Researcher: How does the starting nanobody sit on its target, a putative PIN-family toxin of a toxin-antitoxin system from Betaproteobacteria?

Target: MTQSDLRRIVFDTNVLVSAAILPVSVSRKALLHAVEHFQLVHSDQTWAEFTEVICRKKFDRYFPDLSRHEFLLVVARASEFLNVSTIVSDCRDPKDNRFLALAIDAGAAAIVSGDSDLLMLNPYRGIRVMSPSDFLGI

Starting design: QVQLQESGGGLVQAGGSLRLSCAASGTIFSILLMGWYRQAPGKERELVAGIFSSGDTLYADSVKSRFTISRDNAKNTVYLQMNSLKPEDTAVYYCAADLLSDPGTDYWGQGTQVTVSS

The predicted pose of the binder on its target:
Amino acid sequence: MTQSDLRRIVFDTNVLVSAAILPVSVSRKALLHAVEHFQLVHSDQTWAEFTEVICRKKFDRYFPDLSRHEFLLVVARASEFLNVSTIVSDCRDPKDNRFLALAIDAGAAAIVSGDSDLLMLNPYRGIRVMSPSDFLGI
Amino acid sequence: QVQLQESGGGLVQAGGSLRLSCAASGTIFSILLMGWYRQAPGKERELVAGIFSSGDTLYADSVKSRFTISRDNAKNTVYLQMNSLKPEDTAVYYCAADLLSDPGTDYWGQGTQVTVSS
């Protein structure tokens, strides 16, 4: 059976980074929940931001040997990558607009974020914006 | 520019408690991690506790179960509740922030002194 019947979910960068760094965390549980029950989606911009952040030297101690590369590979294989053409400017932080735009073009069921600036936009054009812990309940 | 303002330090008896606050102001976009480091005289600065914007937390082993980090996103403020304080917790405590938009640069507060007397 293809994954095309699963609802699409957008994760913001901070949740992905927390999930990558902290194997016993709400963010890691949320990521596994998304991979198992939804279709996680990225754009080139959101994926590039995620990979840049986890490659920062301050995080090296959380990724012994090749575990960083392995995590990226596993997540990428479980994810759908979409081209994004929608332009929005509703976020106070302009970099966060890329998650809104991705969610619109994906027809996403939700955006999973701990960022209060994103969470306060819930619902965004009919798309839910919810915390990782709330996401675990759906 | 991001400014970090610590408060809540002071002198306390061993076994006592303190609560530190760190308020972030200025152009604060995309905070990845906020937290606390401490530096005792003659020692290197060490991580005490951190909280990601996701809500996930991390702690140094030496303070686990005694210290609790939390945040108030509406105020861009992070708190460190320090219980069961020991003389070895004596240090200058610094608030720090790492932003997604400014890779490789940490922002630091001026520090607040915590002194635990026996």
């Amino acid at each position: 059976m293809t994954q095309s019947d699963l609802r699409r979910i957008v994760f913001d960068t901070n949740v992905l980074v927390s999930a990558a760094i902290l194997p016993v965390s709400v963010s890691r549980k949320a990521l596994l929940h998304a991979v198992e029950h939804f279709q996680l989606v990225h754009s080139d911009q959101t994926w590039a931001e995620f990979t840049e952040v986890i490659c920062r030297k301050k995080f090296d101690r959380y990724f012994p040997d090749l575990s960083r590369h392995e995590f990226l590979l596993v997540v990428a294989r479980a994810s759908e990558f979409l081209n994004v053409s929608t332009i929005v400017s509703d976020c106070r932080d302009p970099k966060d607009n890329r998650f809104l735009a991705l969610a619109i073009d994906a027809g996403a069921a939700a955006i999973v974020s701990g960022d209060s600036d994103l969470l306060m936009l819930n619902p965004y054009r009919g798309i839910r914006v919810m915390s990782p812990s709330d996401f675990l309940g759906i | 520019q991001v400014q970090l303002q610590e408060s809540g330090g002071g002198l306390v008896q061993a076994g006592g408690s303190l609560r530190l606050s760190c308020a972030a102001s200025g152009t604060i976009f995309s905070i990845l991690l906020m937290g606390w480091y401490r530096q005792a005289p003659g020692k290197e600065r060490e991580l005490v506790a951190g909280i990601f914007s996701s809500g996930d937390t991390l702690y140094a082993d030496s303070v686990k179960s005694r210290f609790t980090i939390s945040r108030d996103n509406a105020k861009n403020t992070v708190y460190l509740q320090m219980n069961s304080l020991k003389p070895e917790d004596t240090a200058v405590y610094y608030c720090a922030a790492d932003l997604l938009s400014d890779p490789g640069t940490d922002y630091w507060g001026q520090g607040t002194q915590v002194t635990v007397s026996s």

Modeller: All structures and binding effects here are computed, not measured. Numbering is sequential along each chain.

In the binder's CDR1, F29 and S30 meet target D93, while L32 rests against target N14, V17, V53 and F59. In CDR2, F52 covers target I21 and L22, and S53, S54 and D56 hydrogen-bond to target N14, S18 and S27, respectively. In CDR3, L100 lies against target T13 and V53, while D98 and D106 form salt bridges with target K58. This is our first baseline, and every edit is to the binder.

Researcher: Which direction does binding move with S53->N + L58->Y + L100->F?

Modeller: Sharply downward, in the prediction. The variant cannot be placed reliably, so its contacts are unknown. Binder L58 only grazes target Y62. Phenylalanine may crowd target T13 and V53, or asparagine may disturb the bond to target N14.

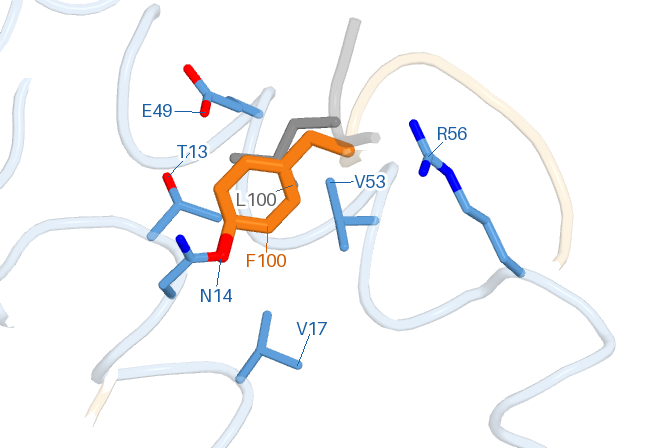
L100->F beside target T13 and V53, with the old side chain gray, the new one orange and target residues blue. These views use one predicted model apiece and draw its polar contacts as dashes; the text goes by what most predictions agree on, which may be fewer bonds.

Researcher: Might L32->R + D98->P + L100->R bind more poorly?

Modeller: Yes, far poorer binding is expected, with no dependable pose. Arginines replace two leucines at a largely nonpolar patch, and proline cannot keep the aspartate's salt bridges to target R56 and K58. Either change could be costly.

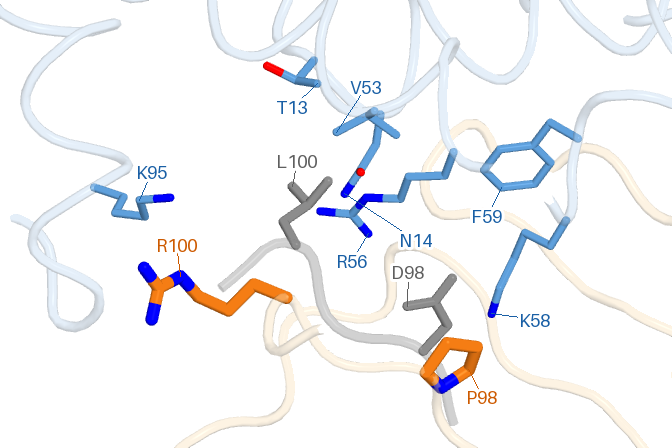
L100->R and D98->P overlaid on the baseline pose, near target V53, R56 and K58.

Researcher: Up, down or flat after S54->T + T57->P + L100->V?

Modeller: Up, as predicted, making this the baseline. Binder T54 keeps contact with target V15 but drops serine's bond to target S18. Binder V100 trades target T13 and V53 for E49, and its backbone bonds to target R56. Proline, like the threonine it replaces, hardly reaches target L22, though it might steady the loop.

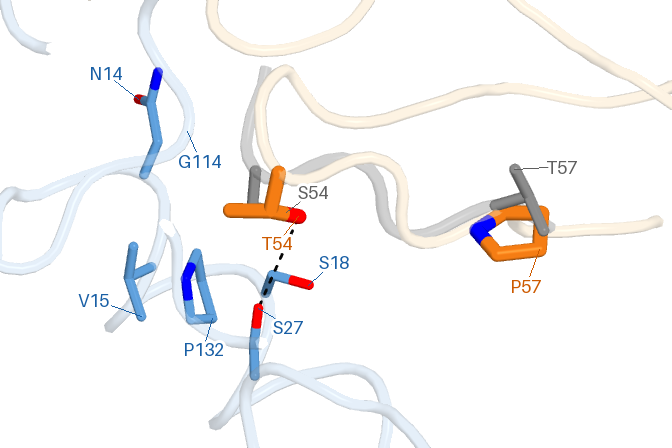
S54->T and T57->P with target N14, V15 and S18.

Researcher: Is T54->R + D56->G + L99->F a stronger or weaker candidate?

Modeller: Much weaker, the prediction suggests, and its placement is uncertain. Glycine removes the side chain that bonds to target S18 and S27, and arginine may be too long beside target V15.

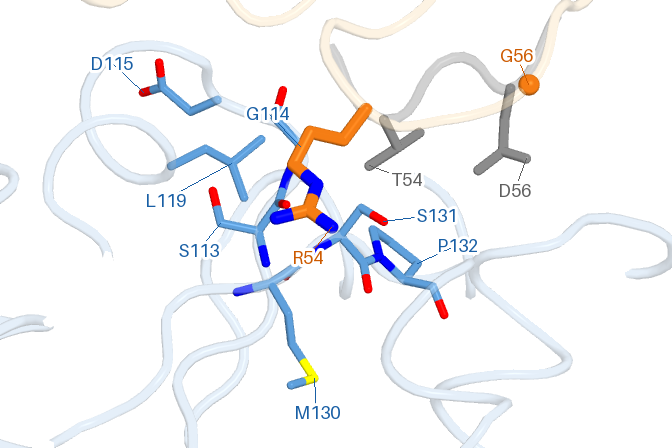
T54->R and D56->G overlaid on the baseline pose, with target G114, D115 and P132.

Researcher: Which way does binding go with L32->M + F52->N?

Modeller: Steeply downward in the model, with no settled pose. Polar asparagine probably covers target L22 less well than phenylalanine, and methionine may fit differently against target V17 and F59.

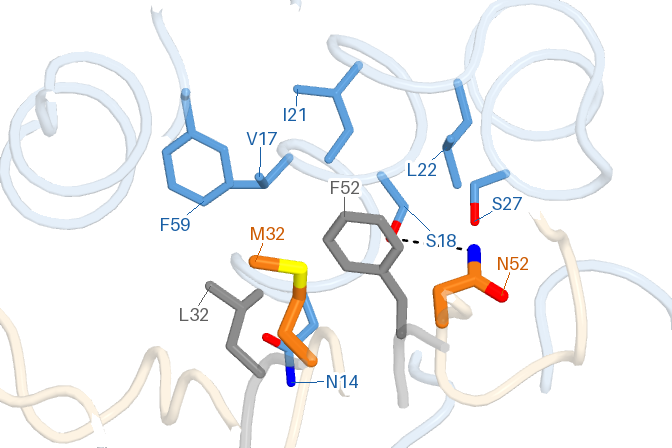
L32->M and F52->N with target V17, S18, L22 and F59.

Researcher: Should we expect poorer binding from F29->W + S30->K + F52->T?

Modeller: Yes, much poorer binding is predicted. Lysine looks suited to target D96, the serine's partner in this baseline, but no trustworthy pose emerges. Extra bulk at target D93 or reduced cover of target L22 could be responsible.

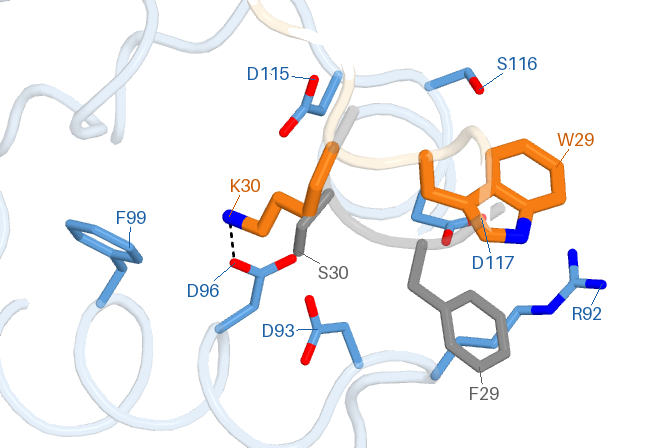
S30->K and F29->W with target R92, D93 and D96.

Researcher: Is binding up, down or flat with L33->K + S53->A?

Modeller: Far down, as computed, without a clear placement. Alanine lacks the hydroxyl that bonds to target N14. Binder L33 only brushes target F59, but lysine there might be repelled by target K58.

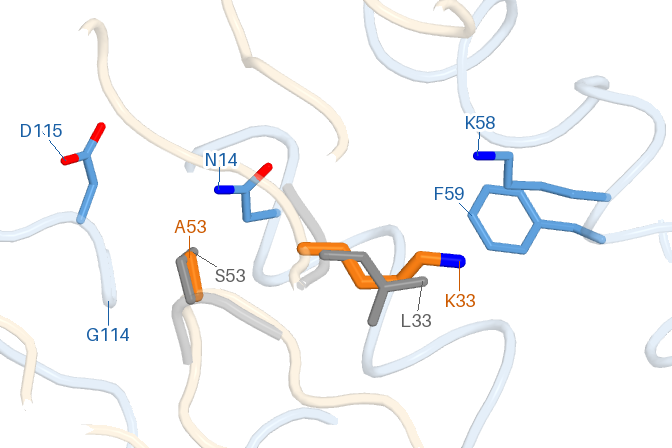
S53->A and L33->K overlaid on the baseline pose, with target N14, K58 and F59.

Researcher: Would L32->Q + P103->V be stronger or weaker?

Modeller: Far weaker, by prediction, with the pose unresolved. Glutamine brings a polar amide toward target V17 and F59, which probably prefer leucine. Losing the proline against target E52 may also reshape CDR3.

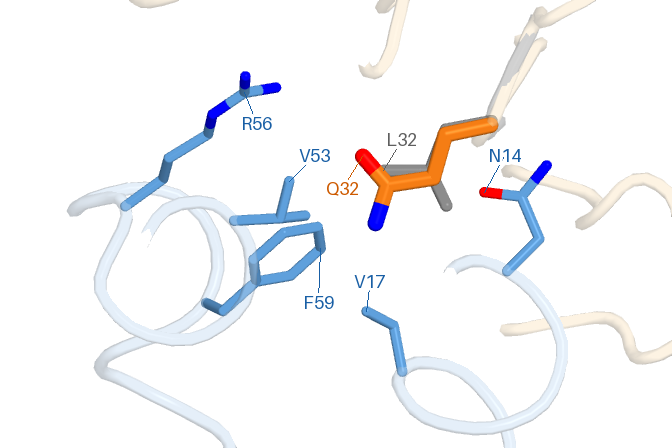
L32->Q with target N14, V17 and F59.

Researcher: Where does F29->I + L33->F + P103->L take binding?

Modeller: A long way downward, the model says, with no reliable pose. The original residues touch target D93, F59 (faintly) and E52, respectively. Those contacts do not explain the loss.

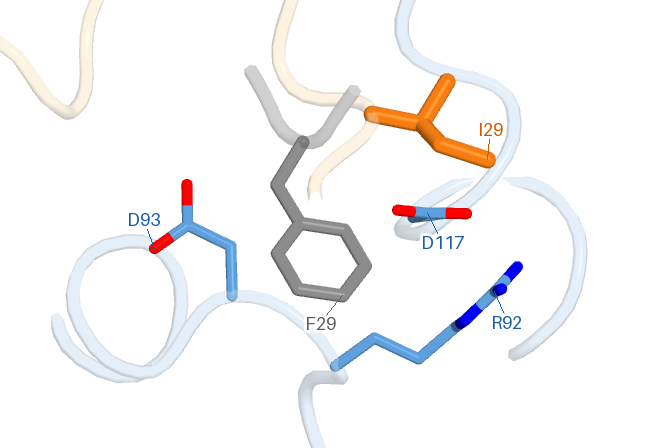
F29->I with target R92, D93 and D117.

Researcher: Might S53->L + V100->I + P103->G bind less well?

Modeller: No, it is predicted to bind better and becomes the baseline. Binder L53 exchanges serine's hydrogen bond for packing against target N14, G114 and D115. Binder I100 keeps valine's contacts and adds target T13 and N14, while glycine largely lets go of target E52. Broader packing plausibly outweighs these losses and that of binder D98's bridge to target R56, though no single edit can be credited.

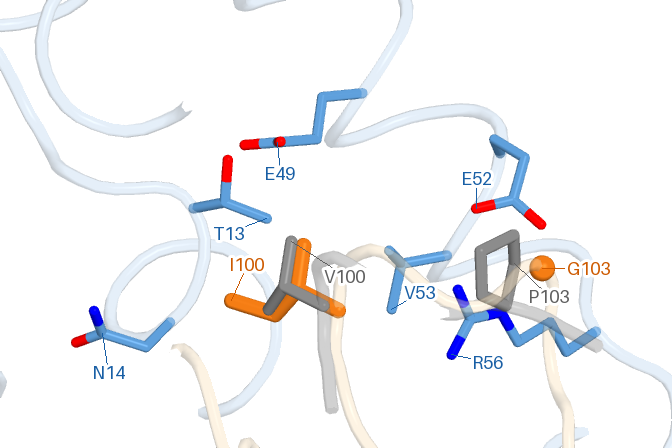
V100->I and P103->G with target T13, N14, E49 and E52.

Researcher: Up, down or flat for S30->T + L99->Y?

Modeller: Down, in the prediction. Binder T30 bonds to target D96 and D115 as well as serine's partner D93, and tyrosine keeps the backbone bond to target R56. However, binder F29 comes away from target D93. Extra hydrogen bonds need not help, perhaps because polar groups must shed water to form them.

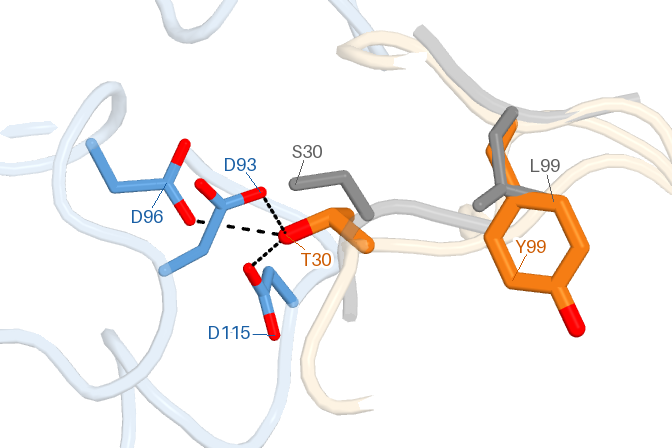
S30->T and L99->Y with target D93, D96 and D115.

Researcher: Does L32->M + L53->A make a stronger or weaker candidate?

Modeller: A much weaker one, as modelled. Methionine keeps the old contacts and adds target V53, but alanine scarcely reaches target N14 and G114 and loses target D115. Binder L58 also leaves target L22. Lost packing seems the likeliest cause.

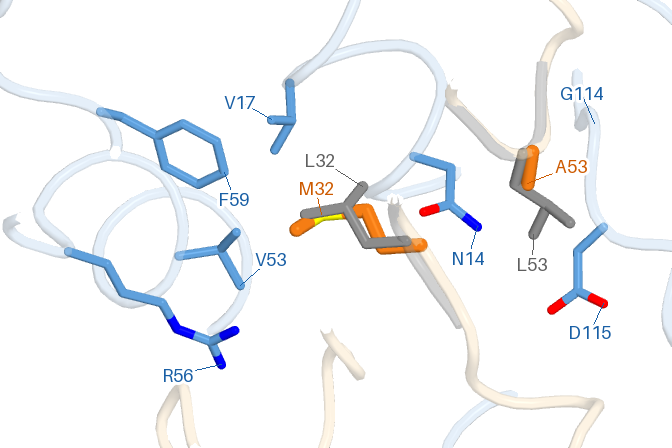
L32->M and L53->A with target N14, V53, G114 and D115.

Researcher: How does binding move with L53->S + P57->A + I100->L?

Modeller: Downward, by prediction. Serine regains its bond to target N14 at the expense of leucine's packing, binder L100 meets target V53 instead of N14 and E49, and alanine stays as peripheral as proline. Binder T54 also loses its contact with target N14 and its bond to target S18. Packing around that asparagine again appears valuable.

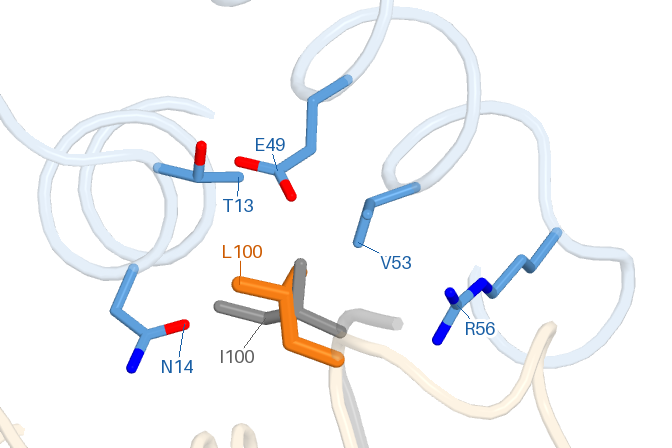
I100->L with target T13, N14, E49 and V53.

Researcher: Could F29->S + F52->M bind more poorly?

Modeller: No, better binding is expected, and this becomes the baseline. Serine replaces ring contacts at target R92 and D93 with a hydrogen bond to that aspartate, plausibly suiting the charged surface. Flexible methionine keeps target S18 and I21 and reaches V17 instead of L22. Binder D98 regains its bridge to target R56, although binder L32, L53 and D56 give up some contact.

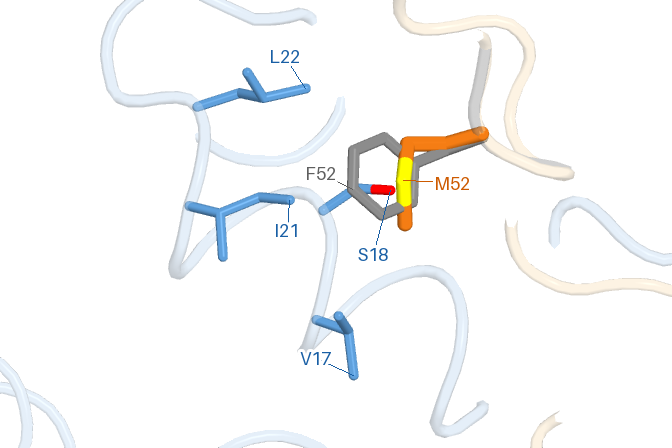
F52->M with target V17, S18, I21 and L22.

Researcher: Up, down or flat with L32->M + D56->F?

Modeller: Far down, as computed, with no credible pose. Phenylalanine's ring cannot reproduce aspartate's bonds to target S27 and the target V26 backbone. Replacing the leucine against target N14 may contribute.

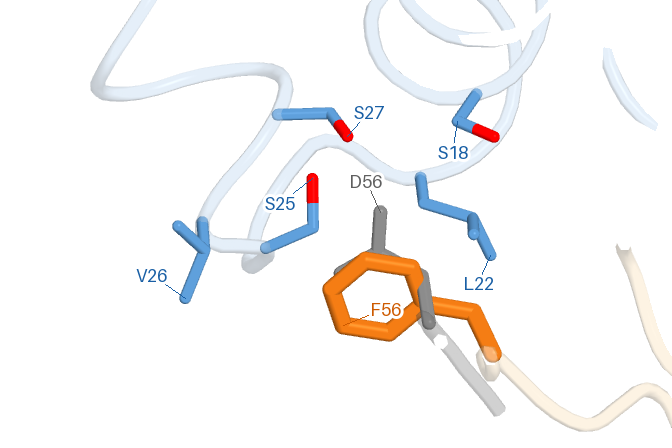
D56->F with target S25, V26 and S27.

Researcher: Would S30->R + D56->F + G103->L be stronger or weaker?

Modeller: Much weaker in the model, and again hard to place. The same aspartate goes, along with the serine bonded to target D115. Leucine may also restrict the loop where glycine skims target E52 and R56.

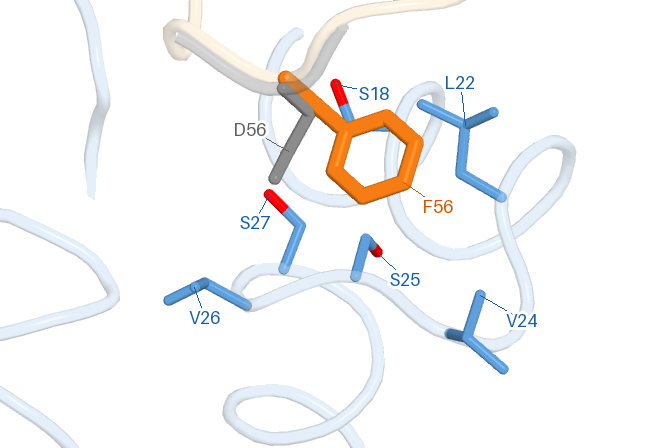
D56->F overlaid on the baseline pose, near target S25, V26 and S27.

Researcher: Which direction does I28->Y + I100->S + G104->E send binding?

Modeller: Sharply downward, by prediction. Serine retains the backbone bond to target R56 but loses isoleucine's packing against target T13, E49 and V53. Tyrosine still touches target R92, without the backbone bond. Glutamate gains contacts with target R56 and K57, apparently too little compensation, and binder D98's bridge to target R56 disappears.

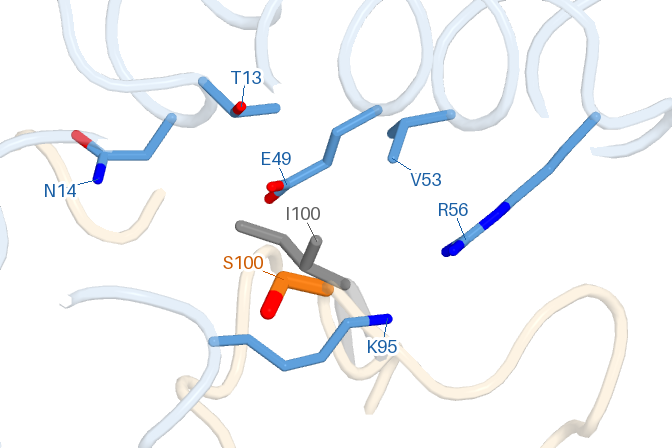
I100->S with target T13, E49, V53 and R56.

Researcher: Might L53->N + T105->W + D106->W bind worse?

Modeller: Yes, far worse binding is expected, with no convincing pose. Tryptophans replace a threonine that grazes target K58 and an aspartate that pairs with it. Losing that salt bridge, or leucine's fit against target N14 and D115, could explain the drop.

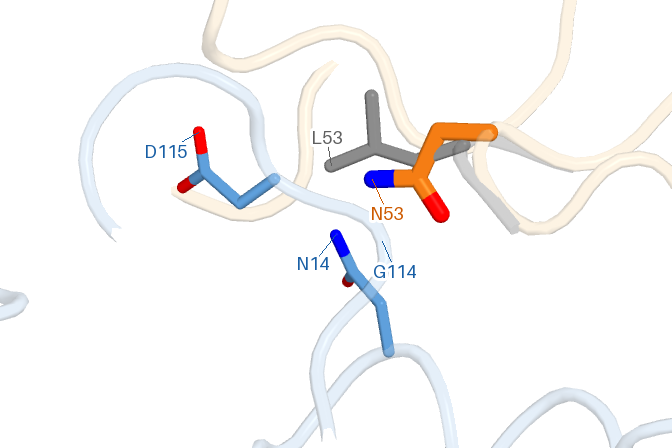
L53->N with target N14, G114 and D115.

Researcher: Which design comes out best overall?

Modeller: The one carrying F29->S + F52->M + S53->L + S54->T + T57->P + L100->I + P103->G. It is predicted to bind far better than the start, with a confidently modelled interface.

Final design: QVQLQESGGGLVQAGGSLRLSCAASGTISSILLMGWYRQAPGKERELVAGIMLTGDPLYADSVKSRFTISRDNAKNTVYLQMNSLKPEDTAVYYCAADLISDGGTDYWGQGTQVTVSS

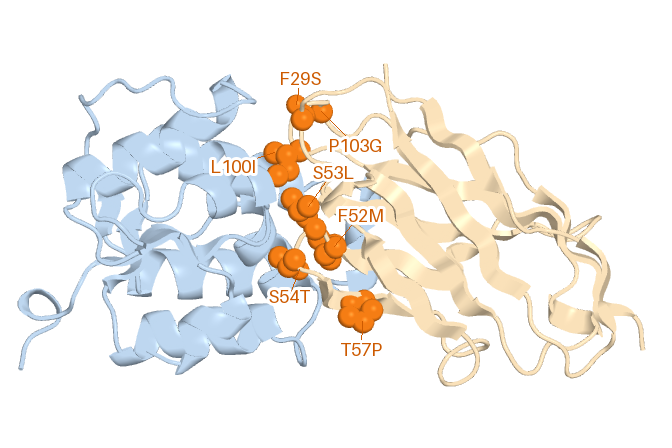
The final complex, with the target pale blue, the binder pale orange and changed side chains as orange spheres.

Researcher: What does this target want from a binder?

Modeller: The predictions favor medium-sized nonpolar side chains at the centre: binder M52 against target V17 and I21, binder L32 and L53 against target N14, and binder I100 against target T13, E49 and V53. Around them, they favor small hydrogen-bonding residues, with binder S29, S30, T54 and D56 meeting target D93, D115, S18 and S27, respectively. Acidic binder D98 and D106 complement the basic patch at target R56 and K58.

They disfavor variants that replace binder L32 or those three aspartates, make binder position 52 polar, cut L53 or I100 back to alanine or serine, or introduce large aromatic or basic side chains. Because the edits come in groups, each positional preference remains an inference.